# Tuning a minibinder against a phage tail assembly chaperone

The target is tail assembly chaperone G from a Bacillus phage, possibly just one domain of it: MIKLVLKDYSKAKFDEEGNITEVPEKTYKQYLVTARKLRRMLEIYSKEDERPELELMDDVLEYIVELFDGQFELDDILDGVESNDLPEFIQEIMTQLTQGDQKKAKLKEKALKAQKA

The starting design is a 94-residue helical minibinder: SMLMGIYESMTRAFKEVLGEYPALGGKMSLEEMKRRLREKAEEIARRLGVRSPEAREFLREMVSLLEQELMPFRLGYRLSPDPQAVYERFLRRF

The site has three parts. The target's Met41, Tyr45, Leu56, Pro87, Gln91 and Met94 form a largely nonpolar surface. Beside it lie the acidic Glu48, Asp49 and Glu53, and farther along is a lysine-rich helical stretch from Gly100 to Gln115. The binder's third helix reaches all three, with its first helix and C-terminal end alongside.

All structures and binding outcomes here come from computation, not from experiment. Each candidate is made from, and compared with, the best design so far, called the parent. Mutations are always in the binder.

## 1. L75V+S80W

L75V+S80W is predicted to diminish binding. The binder's Leu75 lies against the target's Glu48, Leu56 and Met94, whereas the shorter valine rests only on Tyr45. Trp80 keeps serine's contact with target Pro87 and adds Asn84. An underfilled space at 75 is a plausible cause, though the tryptophan may share the blame.

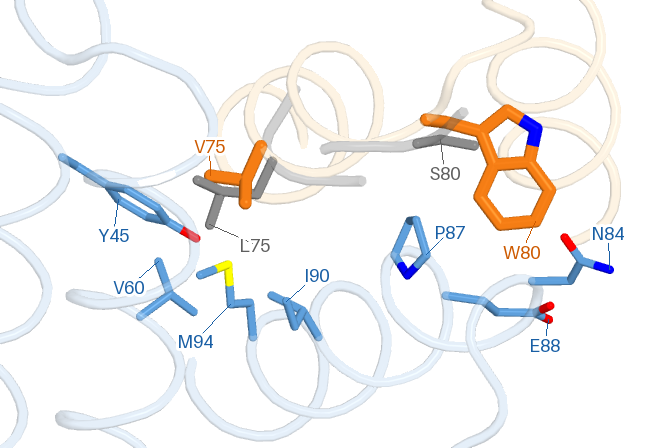
L75V+S80W near target Tyr45, Asn84, Pro87 and Met94, with old side chains gray, new ones orange and target residues blue. Throughout, dashed lines are the polar contacts of just the one model drawn; a bond that most other predictions lack is treated as absent in the text.

## 2. F90I

With F90I, predicted binding diminishes. Isoleucine sits more firmly against the target's Gln91 than phenylalanine does, but the binder's Pro72 loses its backbone hydrogen bond to that glutamine, and binder Arg93 loses its salt bridge to target Glu92. The local gain may not pay for the disturbance nearby.

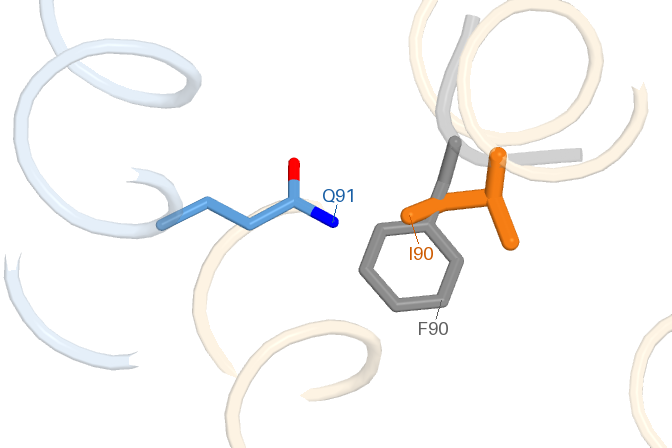
F90I beside target Gln91.

## 3. R89I+F90Y

R89I+F90Y is also predicted to diminish binding. Isoleucine cannot replace the salt bridge from binder Arg89 to target Glu88, and it finds no lasting contact. Tyr90 leans on target Gln91, while the binder's Met71 and Leu75 both leave target Met94. Either the lost charge pair or the looser nonpolar packing could account for this.

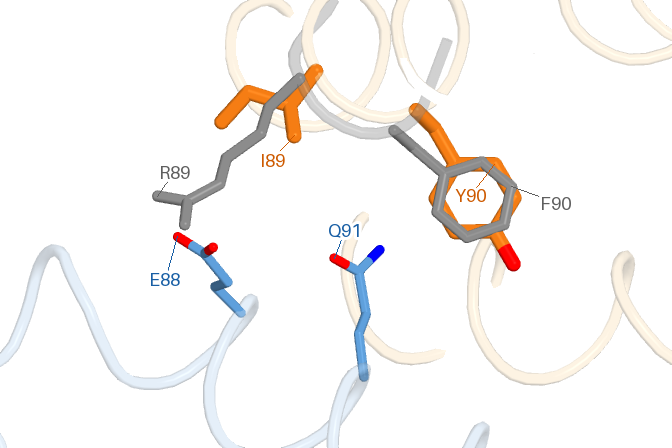
R89I+F90Y with target Glu88 and Gln91.

## 4. M4L+M71G

M4L+M71G leaves predicted binding about the same, so the parent stays. Leucine covers the target's Ala111 and Leu112 as methionine does. Gly71 gives up methionine's packing on target Met41, Tyr45 and Met94, but binder Leu75 picks up Tyr45 and Val60, which may compensate.

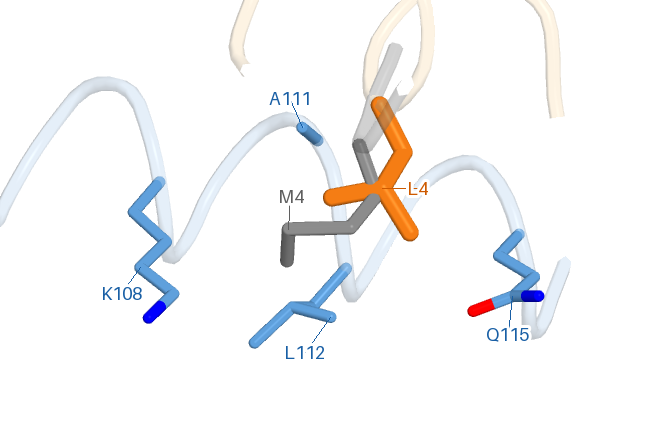
M4L among target Lys108, Ala111, Leu112 and Gln115.

## 5. E69A+F73L

Binding is predicted to diminish with E69A+F73L. The binder's Glu69 only grazes target Thr95, Thr98 and Gly100, and alanine makes no stable contact. Leu73 settles against target Gln91. The clearer losses are indirect: binder Leu30 parts from target Tyr45 and Asp49, and binder Met71 from target Met41, hinting at a shifted fit.

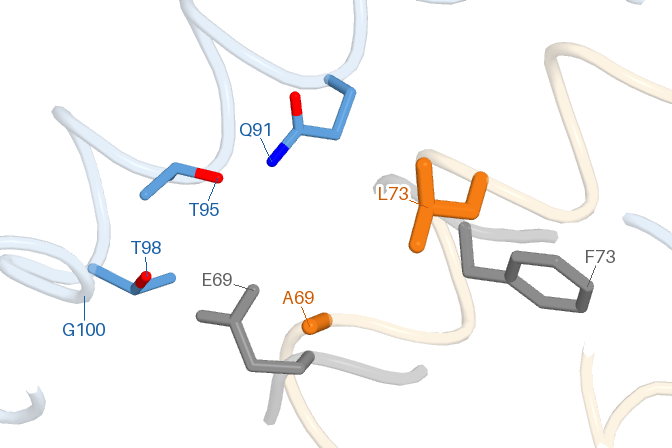
E69A+F73L near target Gln91, Thr95, Thr98 and Gly100.

## 6. L3V+P81A

L3V+P81A makes little difference to predicted binding and is not kept. Valine reaches the same small target residues as leucine, Ala111 and Ala114. The binder's Pro81 merely brushes target Asn84 and Pro87, so alanine has little to give up.

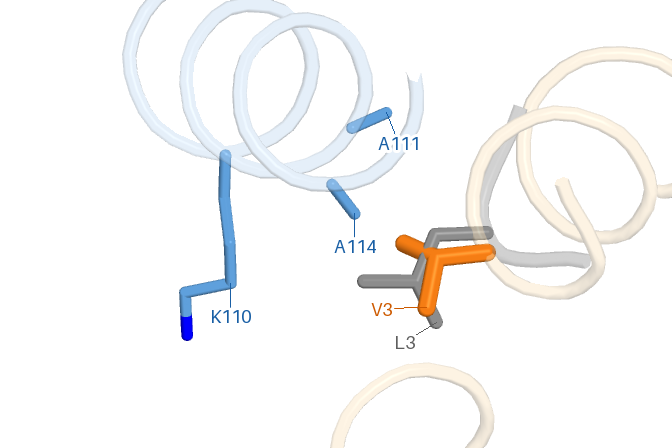
L3V facing target Lys110, Ala111 and Ala114.

## 7. F58Y+P72I

F58Y+P72I is predicted to boost binding and becomes the parent. Tyr58 keeps the ring against target Leu107 and Lys110, leaves Ala111, and adds a hydrogen bond to the Leu107 backbone. Ile72 retains proline's contacts with target Gln91 and extends to Met94, while binder Leu75 gains target Tyr45, Val60 and Ile90.

Isoleucine offers more nonpolar surface than proline and fits more easily within a helix. That could help, as could the tyrosine hydroxyl, but the pair doesn't separate them.

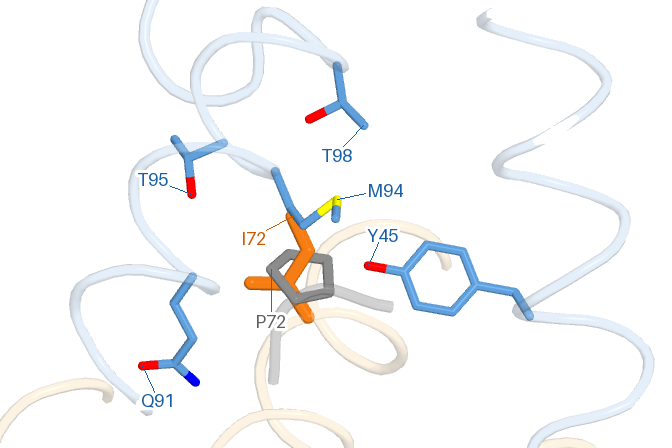
P72I among target Tyr45, Gln91, Met94, Thr95 and Thr98.

## 8. Y58E+R78K

Y58E+R78K diminishes predicted binding. Glu58 forms a salt bridge with target Lys110 but forfeits tyrosine's packing and hydrogen bond at Leu107. Lys78 still hydrogen-bonds to the target's Glu48 backbone, though not to that of Arg51, and it pairs with Asp49 in place of Glu48 and Glu53. Losing the ring over a nonpolar leucine looks costly, although both positions change.

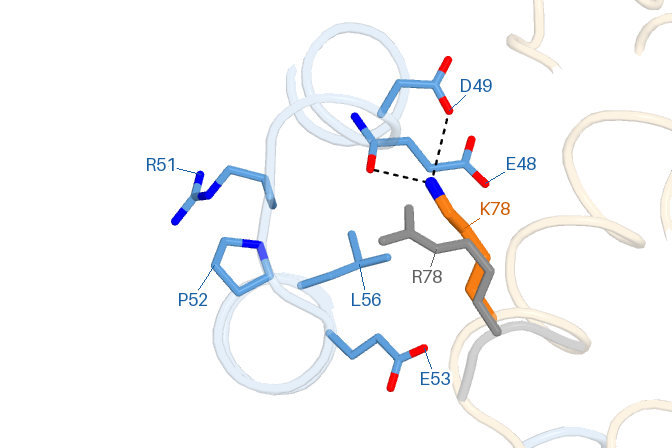
R78K near target Glu48, Asp49, Arg51, Glu53 and Leu56.

## 9. Y7F+E61P

Predicted binding holds roughly steady with Y7F+E61P, and the parent is unchanged. Phe7 rests on target Lys108 just as tyrosine does, so the hydroxyl seems dispensable. Pro61 keeps only a faint trace of glutamate's contact with target Leu107. Proline often strains a helix, yet no net penalty shows here.

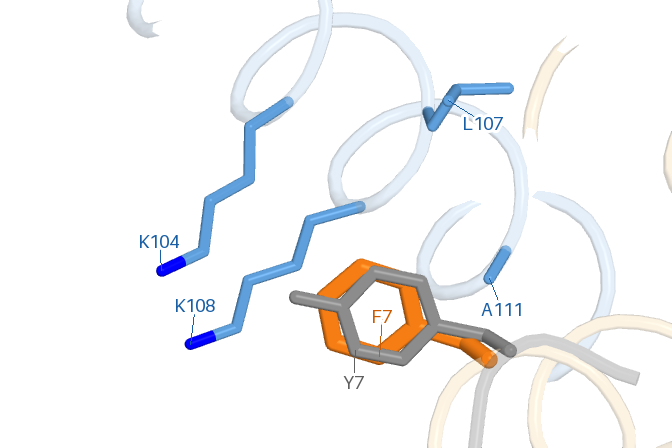
Y7F beside target Lys104, Leu107, Lys108 and Ala111.

## 10. R74K+R89Y

The pair R74K+R89Y is predicted to diminish binding. Lys74 preserves arginine's salt bridges to target Glu48 and Asp49. Tyr89 drops the one to target Glu88 and gains nothing steady, and binder Ile72 loses its backbone hydrogen bond to target Gln91. As in candidate 3, removing Arg89 accompanies a setback, which suggests that its charge matters without proving it.

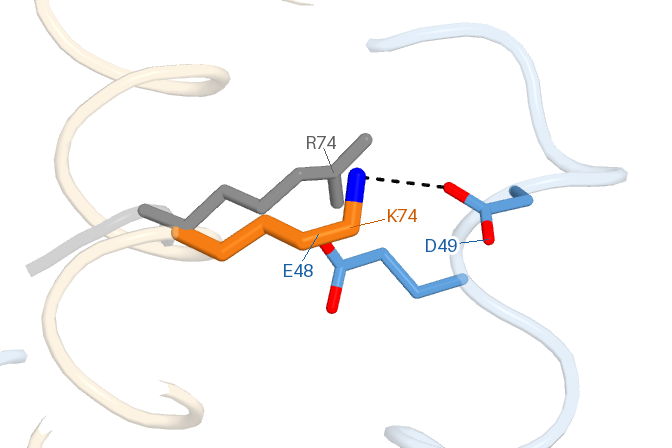
R74K facing target Glu48 and Asp49.

## 11. R78K+F94I

R78K+F94I has no clear effect on predicted binding and is set aside. Lys78 again trades away the target's Arg51 and Glu53, this time pairing with both Glu48 and Asp49. Ile94 largely withdraws from target Lys104, where phenylalanine rests. Since lysine at 78 appears tolerable, Y58E becomes the likelier culprit in candidate 8.

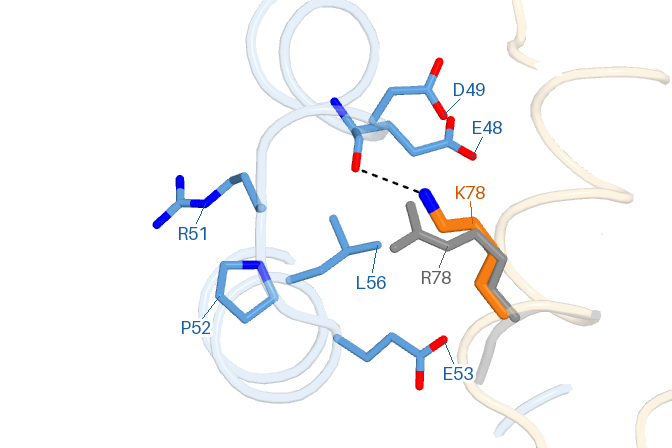
R78K with target Glu48, Asp49, Arg51, Glu53 and Leu56.

## 12. I72Y+L79D

I72Y+L79D is predicted to diminish binding sharply. The complex has no reliable modelled arrangement, so new contacts cannot be read. In the parent, Ile72 sits against target Gln91 and Met94, and Leu79 against target Glu53 and Met57. Tyrosine may be too bulky for the first spot, and aspartate would bring a negative charge to an acidic and nonpolar neighborhood. Either could be disruptive.

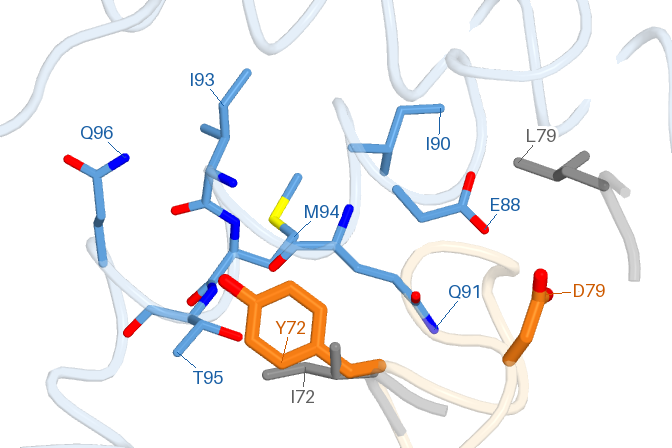
I72Y+L79D laid onto the parent's pose, with target Ile90, Gln91, Met94 and Thr95.

## 13. G76V+Y77N

G76V+Y77N boosts predicted binding, and both mutations are carried forward. The binder's Gly76 hardly reaches target Pro87 and Gln91, while valine packs against both. Neither tyrosine nor asparagine at 77 holds a target contact. Filling the gap at 76 is the natural inference, although valine is not tested alone. The gain comes even as binder Ile72 loses its backbone hydrogen bond to target Gln91.

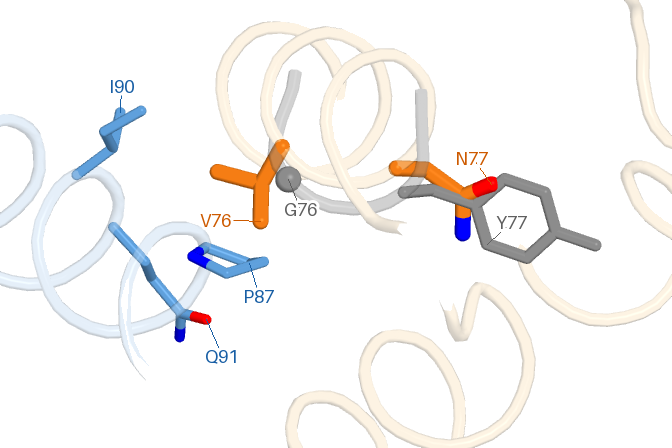
G76V+Y77N near target Pro87, Ile90 and Gln91.

## 14. L65F+Q68N

With L65F+Q68N, predicted binding barely moves, and the parent stands. Phe65 covers the same target residues as leucine: Gly100, Lys103, Lys104 and Leu107. The shorter Asn68 loses glutamine's hydrogen bond to target Lys103, perhaps offset by a salt bridge that forms between binder Glu61 and target Lys110.

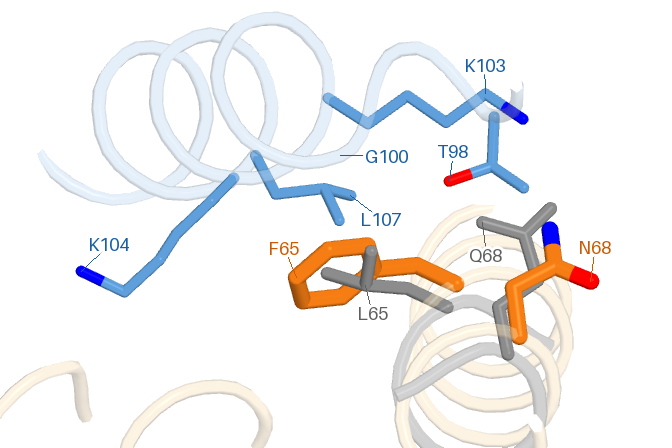
L65F+Q68N along target Thr98, Gly100, Lys103, Lys104 and Leu107.

## 15. S80D

S80D is predicted to leave binding essentially unchanged and is not adopted. Aspartate touches target Pro87 as serine does, with no partner for its charge. New polar contacts elsewhere, including binder Glu61 with target Lys110, bring no evident benefit.

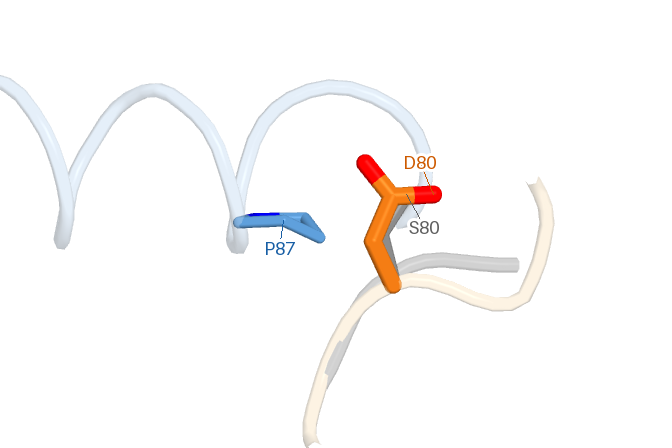
S80D next to target Pro87.

## 16. E61Y+E69T

For E61Y+E69T, the prediction is diminished binding. Tyr61 only skims target Leu107, and the binder's Met62 also leaves that leucine. Thr69 loses glutamate's faint touch on target Gly100. Weak contact at 61 was tolerated with proline, so the loss at Met62 or the removal of Glu69 may matter more. The contacts don't settle it.

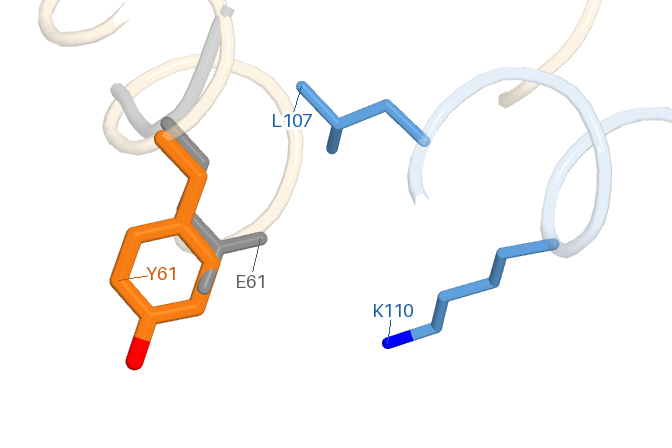
E61Y beside target Leu107 and Lys110.

## 17. Q68D

Q68D alone is predicted to boost binding, making it the new parent. Glutamine's hydrogen bond to target Lys103 becomes a salt bridge, and aspartate also nestles against target Thr98. The similarly sized but neutral asparagine in candidate 14 hardly reached that lysine, so charge is the probable advantage. The gain holds although binder Arg93 now sits near the like-charged target Lys104.

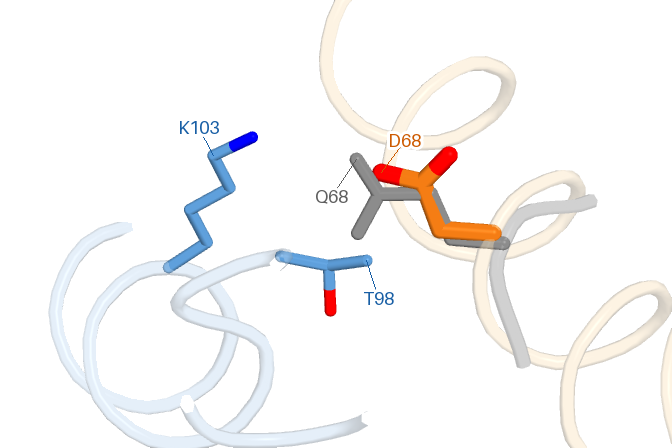
Q68D with target Thr98 and Lys103.

## 18. I72Q

A large drop in predicted binding follows I72Q. Glutamine stays on target Met94 and hydrogen-bonds to Thr95 and Thr98, but it gives up isoleucine's packing on Gln91. The salt bridge from binder Asp68 to target Lys103 also disappears. The new hydrogen bonds apparently cannot make up for these losses, which points to a compact nonpolar side chain at 72.

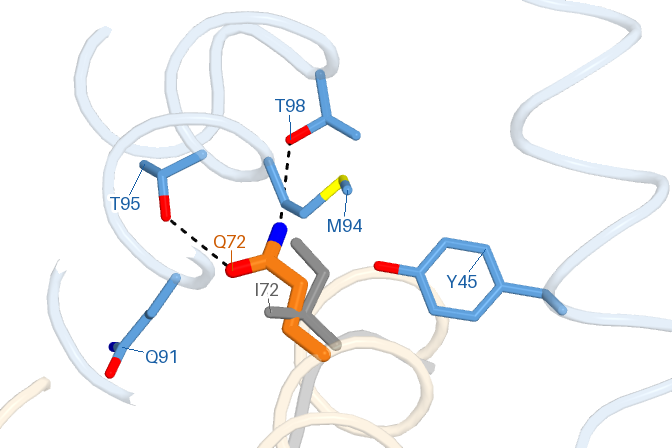
I72Q among target Tyr45, Gln91, Met94, Thr95 and Thr98.

## 19. L75F

L75F is predicted to diminish binding. Phenylalanine keeps leucine's contacts with target Tyr45, Glu48 and Leu56, and adds Ile44 and Met94 while losing Val60. Reaching farther evidently doesn't ensure a better fit. Together with the valine in candidate 1, this suggests a space that suits leucine's size and shape.

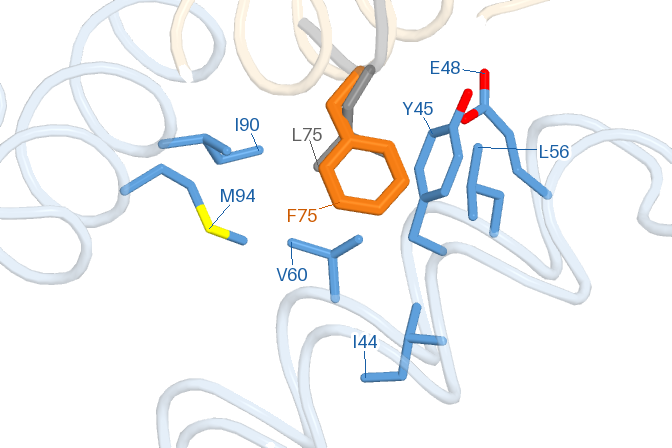
L75F surrounded by target Ile44, Tyr45, Glu48, Leu56, Val60 and Met94.

## What this target wants

The best design is candidate 17, which carries F58Y+Q68D+P72I+G76V+Y77N. It is predicted to bind far better than the start, with a confidently modelled interface.

Its sequence is: SMLMGIYESMTRAFKEVLGEYPALGGKMSLEEMKRRLREKAEEIARRLGVRSPEAREYLREMVSLLEDELMIFRLVNRLSPDPQAVYERFLRRF

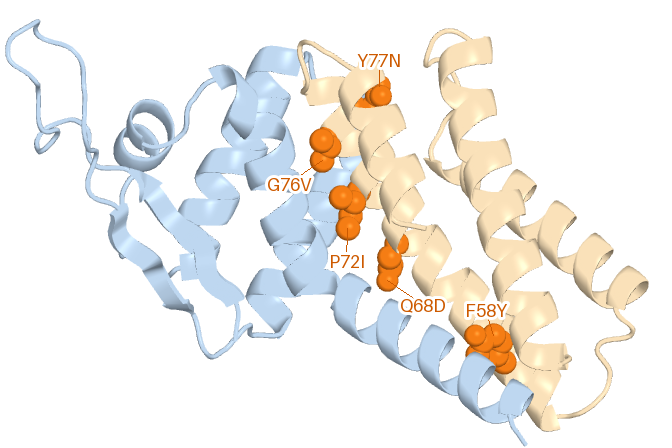
The final complex, with the target pale blue, the binder pale orange and side chains that differ from the start as orange spheres.

The predictions favor moderately sized nonpolar side chains along the binder's third helix. Ile72 meets target Gln91 and Met94, Val76 meets Pro87 and Gln91, and Leu75 and Leu79 cover the surface around target Leu56 and Val60. Farther along, binder Tyr58 and Met62, with leucine or phenylalanine at 65, enclose target Leu107.

Around this core, they favor matching charges: aspartate at binder position 68 for target Lys103, and positive side chains at 74 and 78 for the acidic patch around target Glu48. Keeping the binder's Glu69, Arg89 and Phe90 looks prudent, though only Phe90 is changed on its own. Binder positions 3, 4, 7, 71 and 80 appear more forgiving.

The clearest things to avoid, by these predictions, are glutamine at 72, phenylalanine at 75 and the combination of Tyr72 with Asp79. Trading the ring at 58 for a charge also looks unfavorable. On this target, an added hydrogen bond or salt bridge seems a poor exchange when it costs well-fitted packing.